# Antibody mutations at the interface with an Algoriphagus DUF3253 domain-containing protein

The target, a DUF3253 domain-containing protein from Algoriphagus (residues unprefixed): MEVLRTAILDMLRRKKAQPFASSEVVQQMYPEDWEQFLNDVNNVSREMQDEGLIRVSFDKQQNSSDSSSTKTLIISPPIKL

The starting Fv (heavy chain H: and light chain L:, each numbered sequentially): VH: EVQLQQSGAELVKPGASVKLSCTASGFTSDDQTSHWVKQRPEQGLEWIGRIRIKYGRIKYDPKFQGKATITADTSSNTAYLQLSSLTSEDTAVYYCARGPGFLYWGQGTTLTVSS VL: DIVLTQSQKFMSTSVGDRVSVTCKASQNVMFYLAWYQQKPGQSPKALIYSASNRASGVPDRFTGSGSGTDFTLTISNVQSEDLAEYFCQQIIDSVPTFGGGTKLEIK

Co-folded model of the target and the binder:
């Protein structure tokens, strides 16, 4: 979990505070196995939002098919107020 | 309007335990993180730990591992801090705080540990 | 743990002055540095988050600046009600830590 927290913060810095998908983090770290880590990165992202480090939202255009696949989250900087 | 109401002041003997509470109102979600912070005049502010209330996921500062036990009751939107084996070093004001980050603070609970 | 050092424990100023409170982190905290105000007998109140963003209701005379390891809270046009202790805080580490505080005295 600490490695995923660091990876999210690193991607936030490299994206220059532009929004990015949670899947991009694990795709960069584990290009061949990223899907199995998507739930983990999403859980870390929600915890980081509660800590005030990032904002997390759902991609409203994401498919709503009844798969057991974990949904992609959108990660962005914390609220500017 | 968001409010954090903490339980009242406590006077306890060394070796005892105490359980402090912090009840939130005015939040639109029951999925929030509650923090506990200790303040002593010459030691400043020390973070004790946090709980993500809905899931019961807890993180402690290692310095408070074994001293503090954080719990919550989702139905009453209340977080708890239990302190065990009390000593004079536990005499302090204890604050709860809630997210995002530490935006909202309770009024504090004074704990006095005296023989 | 990430240590935050507020090198001045006490500062004295006058109404109308400009004062700067500093905070130095033992390692890079990016912009994840907050400032809190605690008036005598009160709980902490959020002033600044993410280094430079004012919390709701905080007057424009409070300004945060810096990134990485060196941060400053500047109070312009100091008012008598600014008598308080000021703390910095980092949240980048999984264990948040606070600076030791700076007590601002108004002459």

All structures and outcomes described here were predicted computationally, and none was measured.

## The loops facing Asp50, Leu53 and Arg5

The first variant, H:Asp31→Leu/L:Ile91→Ala, scored below the starting baseline. H:Asp31 in CDR-H1 had sat near the like-charged Asp50, while L:Ile91 in CDR-L3 had packed against Gly52 and Leu53. The variant could not be placed reliably. Losing hydrophobic bulk may have outweighed any relief of repulsion, but the mutations were not tested separately.

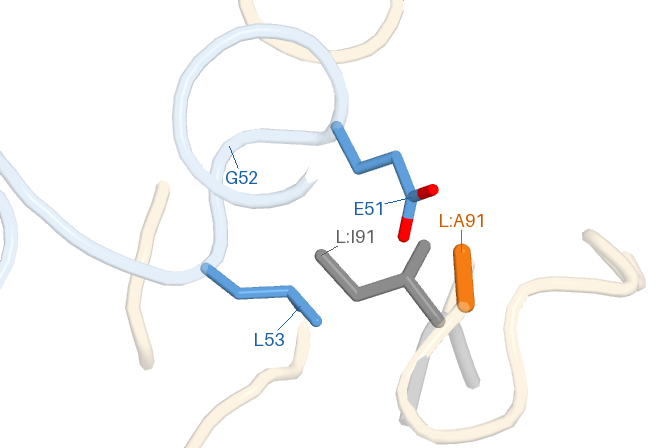
L:Ile91→Ala near Glu51, Gly52 and Leu53, with the old side chain gray, the new one orange and target residues blue. Here and below, any dashes link polar atoms that lie close in one sampled model; some don't hold up in repeat predictions, and the text doesn't count them.

H:Thr33→Ala/H:Pro100→Phe scored level with the baseline and was not kept. In CDR-H1, alanine gave up the threonine's hydrogen bond to Asp50. In CDR-H3, where proline had only grazed Asp50, phenylalanine packed against Gly52 and Pro78. Loss and gain may have cancelled.

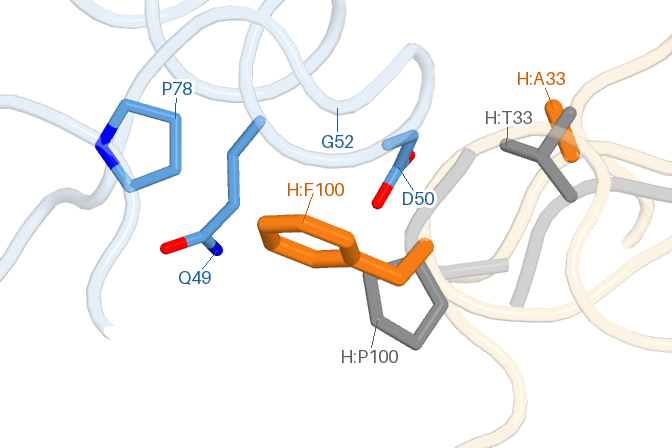
H:Thr33→Ala/H:Pro100→Phe near Asp50, Gly52 and Pro78.

With H:Arg50→Tyr/L:Tyr32→Lys, computed binding went down sharply, and no dependable pose emerged. H:Arg50 in CDR-H2 had formed a salt bridge with Glu51, which neutral tyrosine cannot do. L:Tyr32 in CDR-L1 had packed against Leu9 and Leu53 and hydrogen-bonded to the Leu53 backbone, a greasy setting for a lysine. Either change could have been responsible.

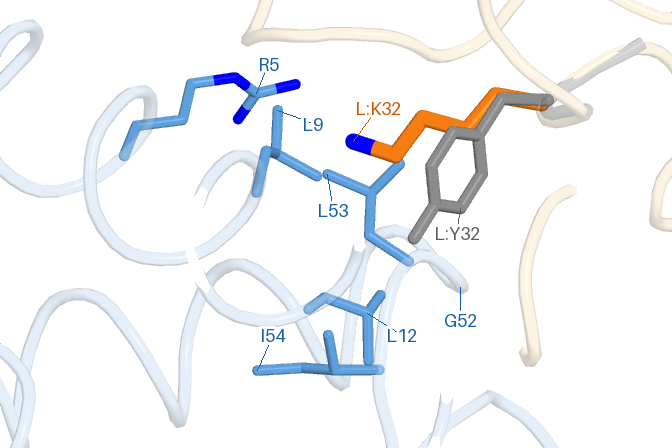
L:Tyr32→Lys, overlaid on the earlier design's pose, near Leu9, Leu12 and Leu53.

The predicted effect of L:Asp93→Tyr was negative. This CDR-L3 aspartate had made a backbone hydrogen bond to Arg5 but lay near the like-charged Glu2. Removing that charge might have seemed helpful, yet the variant's pose was too uncertain to explain the result.

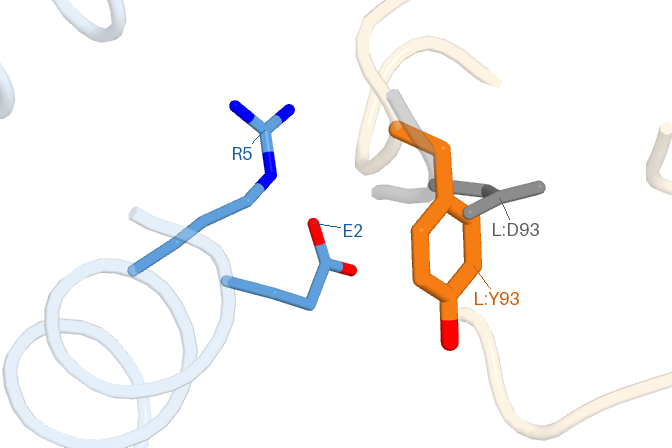
L:Asp93→Tyr near Glu2 and Arg5.

## CDR-H3, CDR-L3 and the Asp50 contacts

H:Leu103→Gly scored above the baseline and replaced it. The CDR-H3 leucine had made no consistent target contact, and glycine only brushed Leu81, but the pose shifted. H:Arg57 moved its salt bridge from Glu47 to Asp50, H:Arg52 packed against Asp50, and H:Thr33 switched its hydrogen bond to that residue's backbone. The benefit was probably indirect, with a smaller, more flexible residue letting the antibody settle differently.

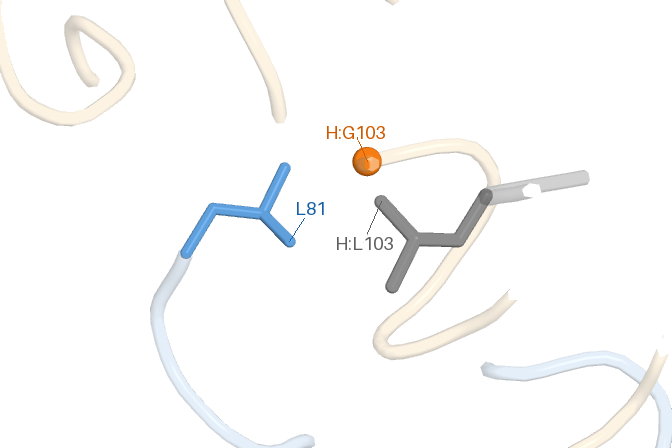
H:Leu103→Gly near Leu81.

H:Thr33→Tyr/L:Ile92→Val scored far below this new baseline and yielded no trustworthy pose. Tyrosine may have been too bulky for the threonine's place against the Asp50 backbone. Valine shortened a CDR-L3 side chain that had packed against Leu9. Their separate effects remained unknown.

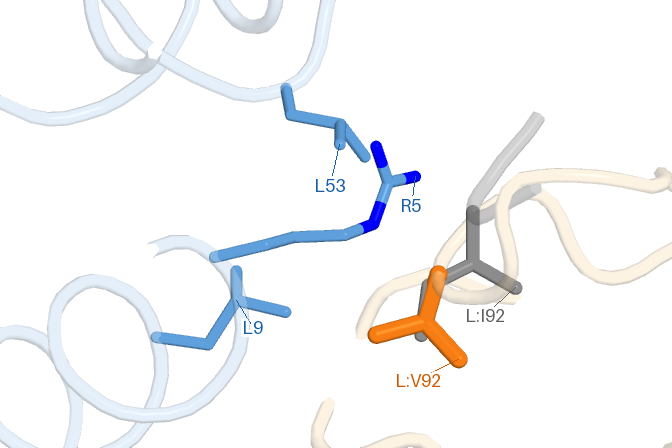
L:Ile92→Val near Arg5, Leu9 and Leu53.

On its own, L:Ile92→Gly was expected to reduce affinity greatly. Again the complex could not be modelled with confidence. Glycine could in principle retain the backbone hydrogen bond to Arg5, so the likelier costs were lost packing against Leu9 and a floppier loop.

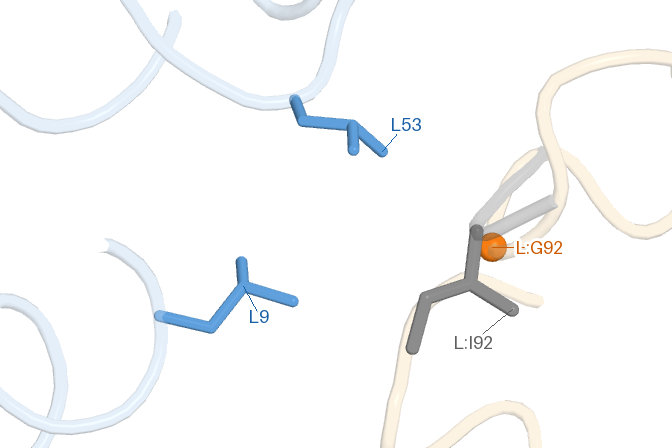
L:Ile92→Gly near Leu9 and Leu53.

Computed binding went up with H:Arg52→Asn/L:Ser94→Arg, and both mutations were carried forward. In CDR-H2, a salt bridge to Asp50 became a hydrogen bond from the shorter asparagine, perhaps sufficient because H:Arg57 already paired with that charge. In CDR-L3, arginine only skimmed Arg5 in this model, much as serine had. The contacts did not reveal which mutation helped.

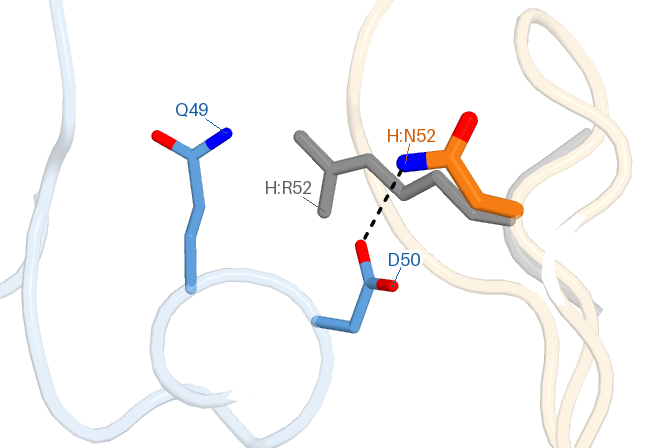
H:Arg52→Asn near Gln49 and Asp50.

Tried again on this baseline, L:Asp93→Tyr scored below it. Both residues made only glancing contact with Arg5, and L:Arg94 even gained a salt bridge to Glu47. The contacts did not account for the drop, although it matched the earlier result.

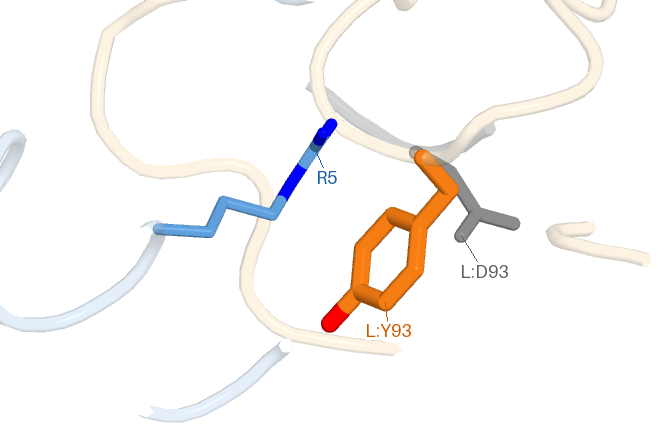
L:Asp93→Tyr near Arg5.

## The Leu81 and Leu53 patches and the Asp50 side

H:Thr33→Val/L:Tyr49→Ser was expected to enhance affinity and became the baseline. Valine, similar in shape to threonine, kept the packing against Asp50 without the hydrogen bond. The framework residue L:Tyr49 had packed against Lys80 and Leu81 and hydrogen-bonded to the Leu81 backbone, whereas serine kept only the Leu81 packing. These losses did not explain the improvement, and neither mutation could be credited alone.

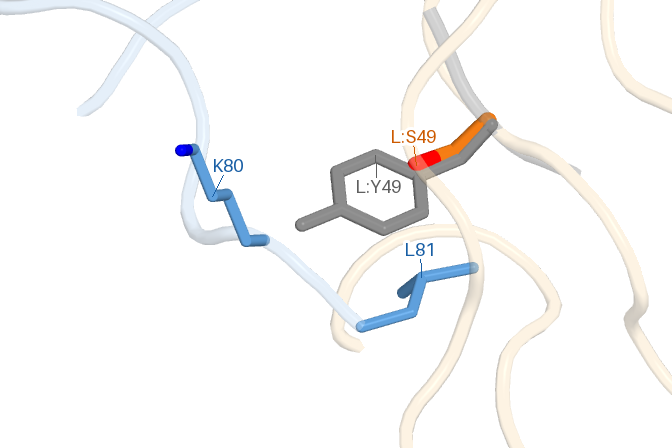
L:Tyr49→Ser near Lys80 and Leu81.

For L:Tyr32→Glu, the predicted effect was negative. Glutamate still touched Leu53 but lost both the hydrogen bond to its backbone and the packing against Leu9. Elsewhere, L:Phe31 gained contact with Arg13, while the salt bridge from H:Arg50 to Glu51 disappeared. A carboxylate probably suited this patch poorly, being costly to bury and unable to donate a hydrogen bond.

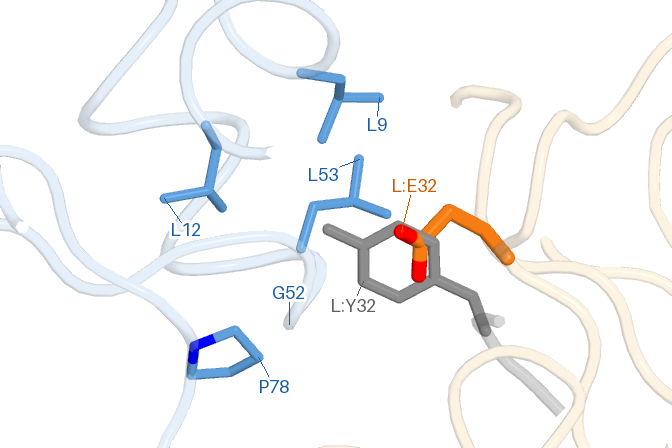
L:Tyr32→Glu near Leu9, Leu12 and Leu53.

H:Arg57→His/L:Ser50→Val left computed binding essentially unchanged and was set aside. Histidine hardly reached Asp50, giving up the arginine's salt bridge, and valine in CDR-L2 grazed Pro78 just as serine had. The salt bridge seemed dispensable, unless valine compensated in some unseen way.

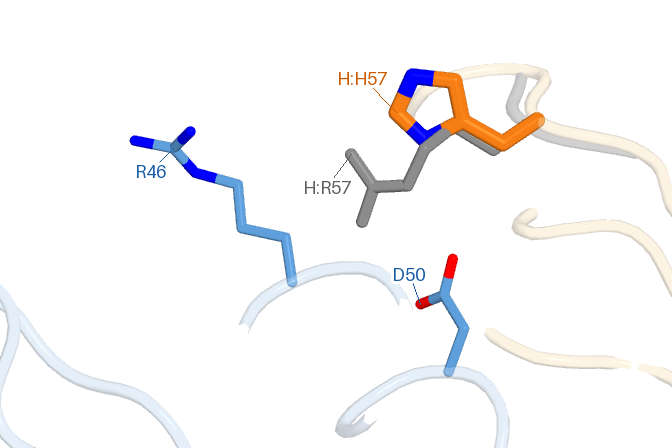
H:Arg57→His near Arg46 and Asp50.

H:Asp30→Asn/L:Tyr32→Ile scored far below the baseline. Neither residue at H:30 in CDR-H1 held a steady target contact. Isoleucine preserved the packing against Leu9 and Leu53 but had no hydroxyl for the Leu53 backbone. This suggested that hydrophobicity alone was not enough at L:32, though an indirect effect of H:Asn30 could not be excluded.

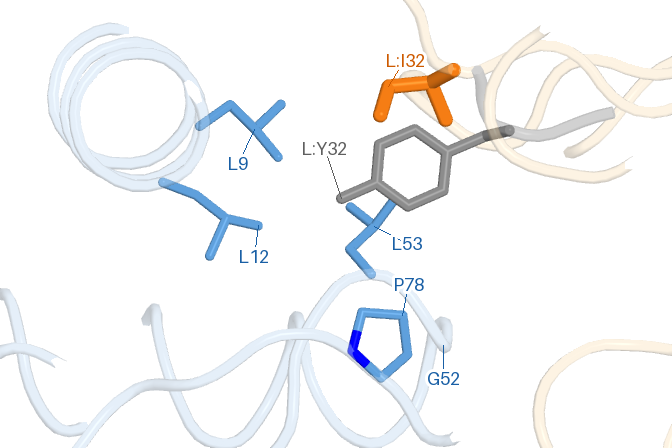
L:Tyr32→Ile near Leu9, Leu12 and Leu53.

## Charged neighbours and the light-chain patches

The predicted effect of L:Arg94→Tyr was neutral, so arginine stayed. In this baseline it formed salt bridges with Glu2 and Glu47 but also lay near the positive Arg5. Tyrosine only brushed Arg5 and Glu51, and H:Arg50 lost its salt bridge to Glu51. Relief of repulsion may have offset the lost attractions.

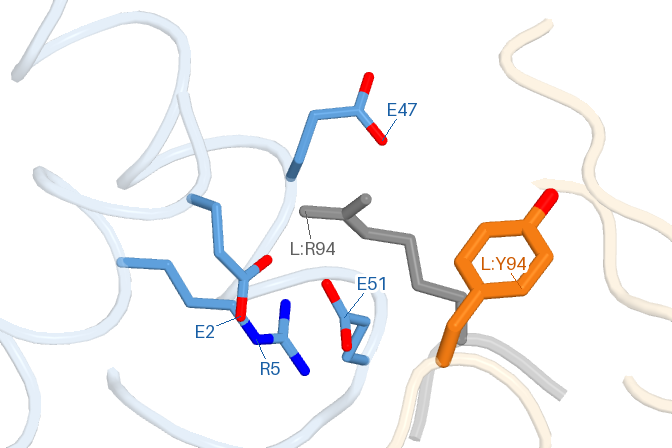
L:Arg94→Tyr near Glu2, Arg5, Glu47 and Glu51.

H:Asp30→Glu scored about the same as the baseline and was not adopted. The longer side chain formed a salt bridge with Arg55, where aspartate had made no lasting contact. Such pairs often add little when water competes for both charges, which may have applied here.

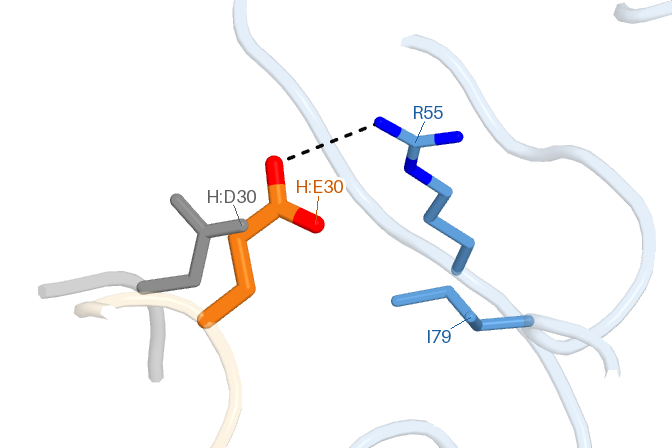
H:Asp30→Glu near Arg55 and Ile79.

L:Tyr32→Arg/L:Ser49→Leu was expected to reduce affinity substantially. Arginine kept the packing and backbone hydrogen bond with Leu53 but lost Leu9. Leucine at L:49 packed against Leu81, as serine had, and H:Tyr104 joined it there. The hydrogen bond without the aromatic ring may have been insufficient, although added bulk at L:49 could also have contributed.

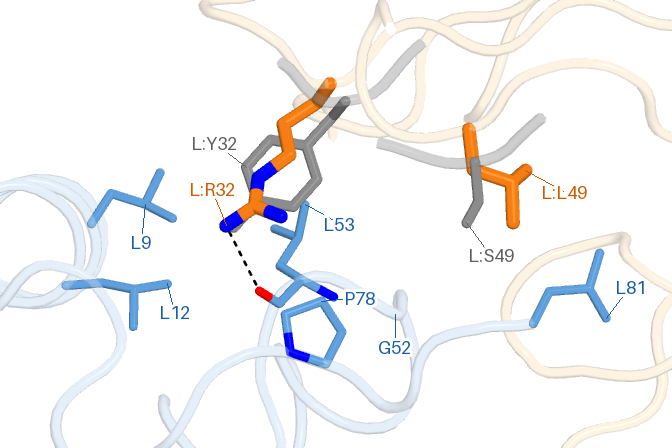
L:Tyr32→Arg/L:Ser49→Leu near Leu9, Leu53 and Leu81.

With L:Ala55→Leu, computed binding barely moved, and the baseline was retained. Both side chains packed against Leu81 from CDR-L2. H:Tyr104 gained contact with Leu81 while L:Ser49 lost it, so the larger residue apparently just rearranged the packing.

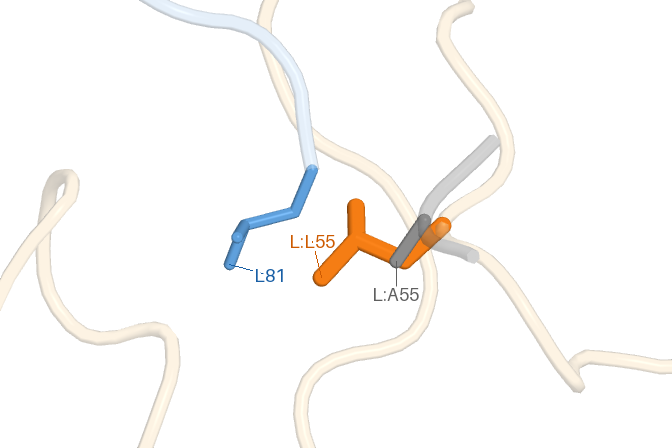
L:Ala55→Leu near Leu81.

## The interface as a whole

The best design carried H:Thr33→Val/H:Arg52→Asn/H:Leu103→Gly/L:Tyr49→Ser/L:Ser94→Arg. It scored far above the starting antibody, and its interface was predicted with moderate confidence.

Its sequence was: VH: EVQLQQSGAELVKPGASVKLSCTASGFTSDDQVSHWVKQRPEQGLEWIGRINIKYGRIKYDPKFQGKATITADTSSNTAYLQLSSLTSEDTAVYYCARGPGFGYWGQGTTLTVSS VL: DIVLTQSQKFMSTSVGDRVSVTCKASQNVMFYLAWYQQKPGQSPKALISSASNRASGVPDRFTGSGSGTDFTLTISNVQSEDLAEYFCQQIIDRVPTFGGGTKLEIK

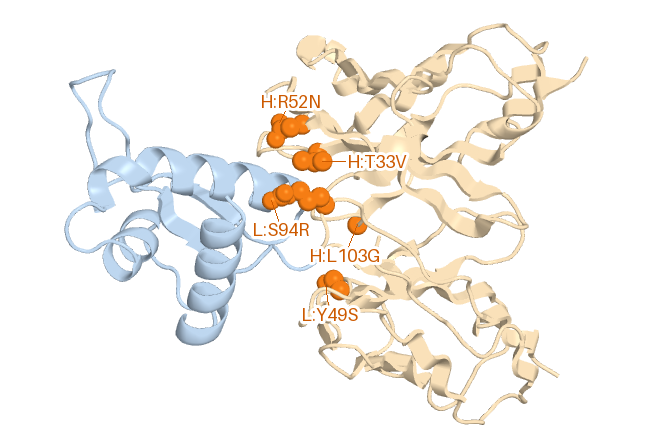
The whole final complex, with the target pale blue, the antibody pale orange and side chains that differ from the start as orange spheres.

The predictions favored a light chain that covered the target's Leu9, Gly52 and Leu53. Tyrosine at L:32 supplied both a ring for packing and a hydroxyl for the Leu53 backbone, and every variant replacing it scored lower. Isoleucine was preferred at L:92, whose backbone bonded to Arg5, and probably at L:91.

Against the acidic Asp50 and Glu51, the favored heavy chain combined a positive H:Arg50, a hydrogen-bonding H:Asn52 and a compact H:Val33, although none was tested alone. The salt bridges from H:Arg57 and L:Arg94 appeared more negotiable. Around Leu81, the small L:Ser49 and L:Ala55 sufficed, and glycine was favored over leucine at H:103.

The predictions argued against charged or purely aliphatic residues at L:32, glycine at L:92, tyrosine at L:93 and possibly bulk at H:33. An extra salt bridge or a larger hydrophobic side chain did not by itself guarantee a better predicted fit.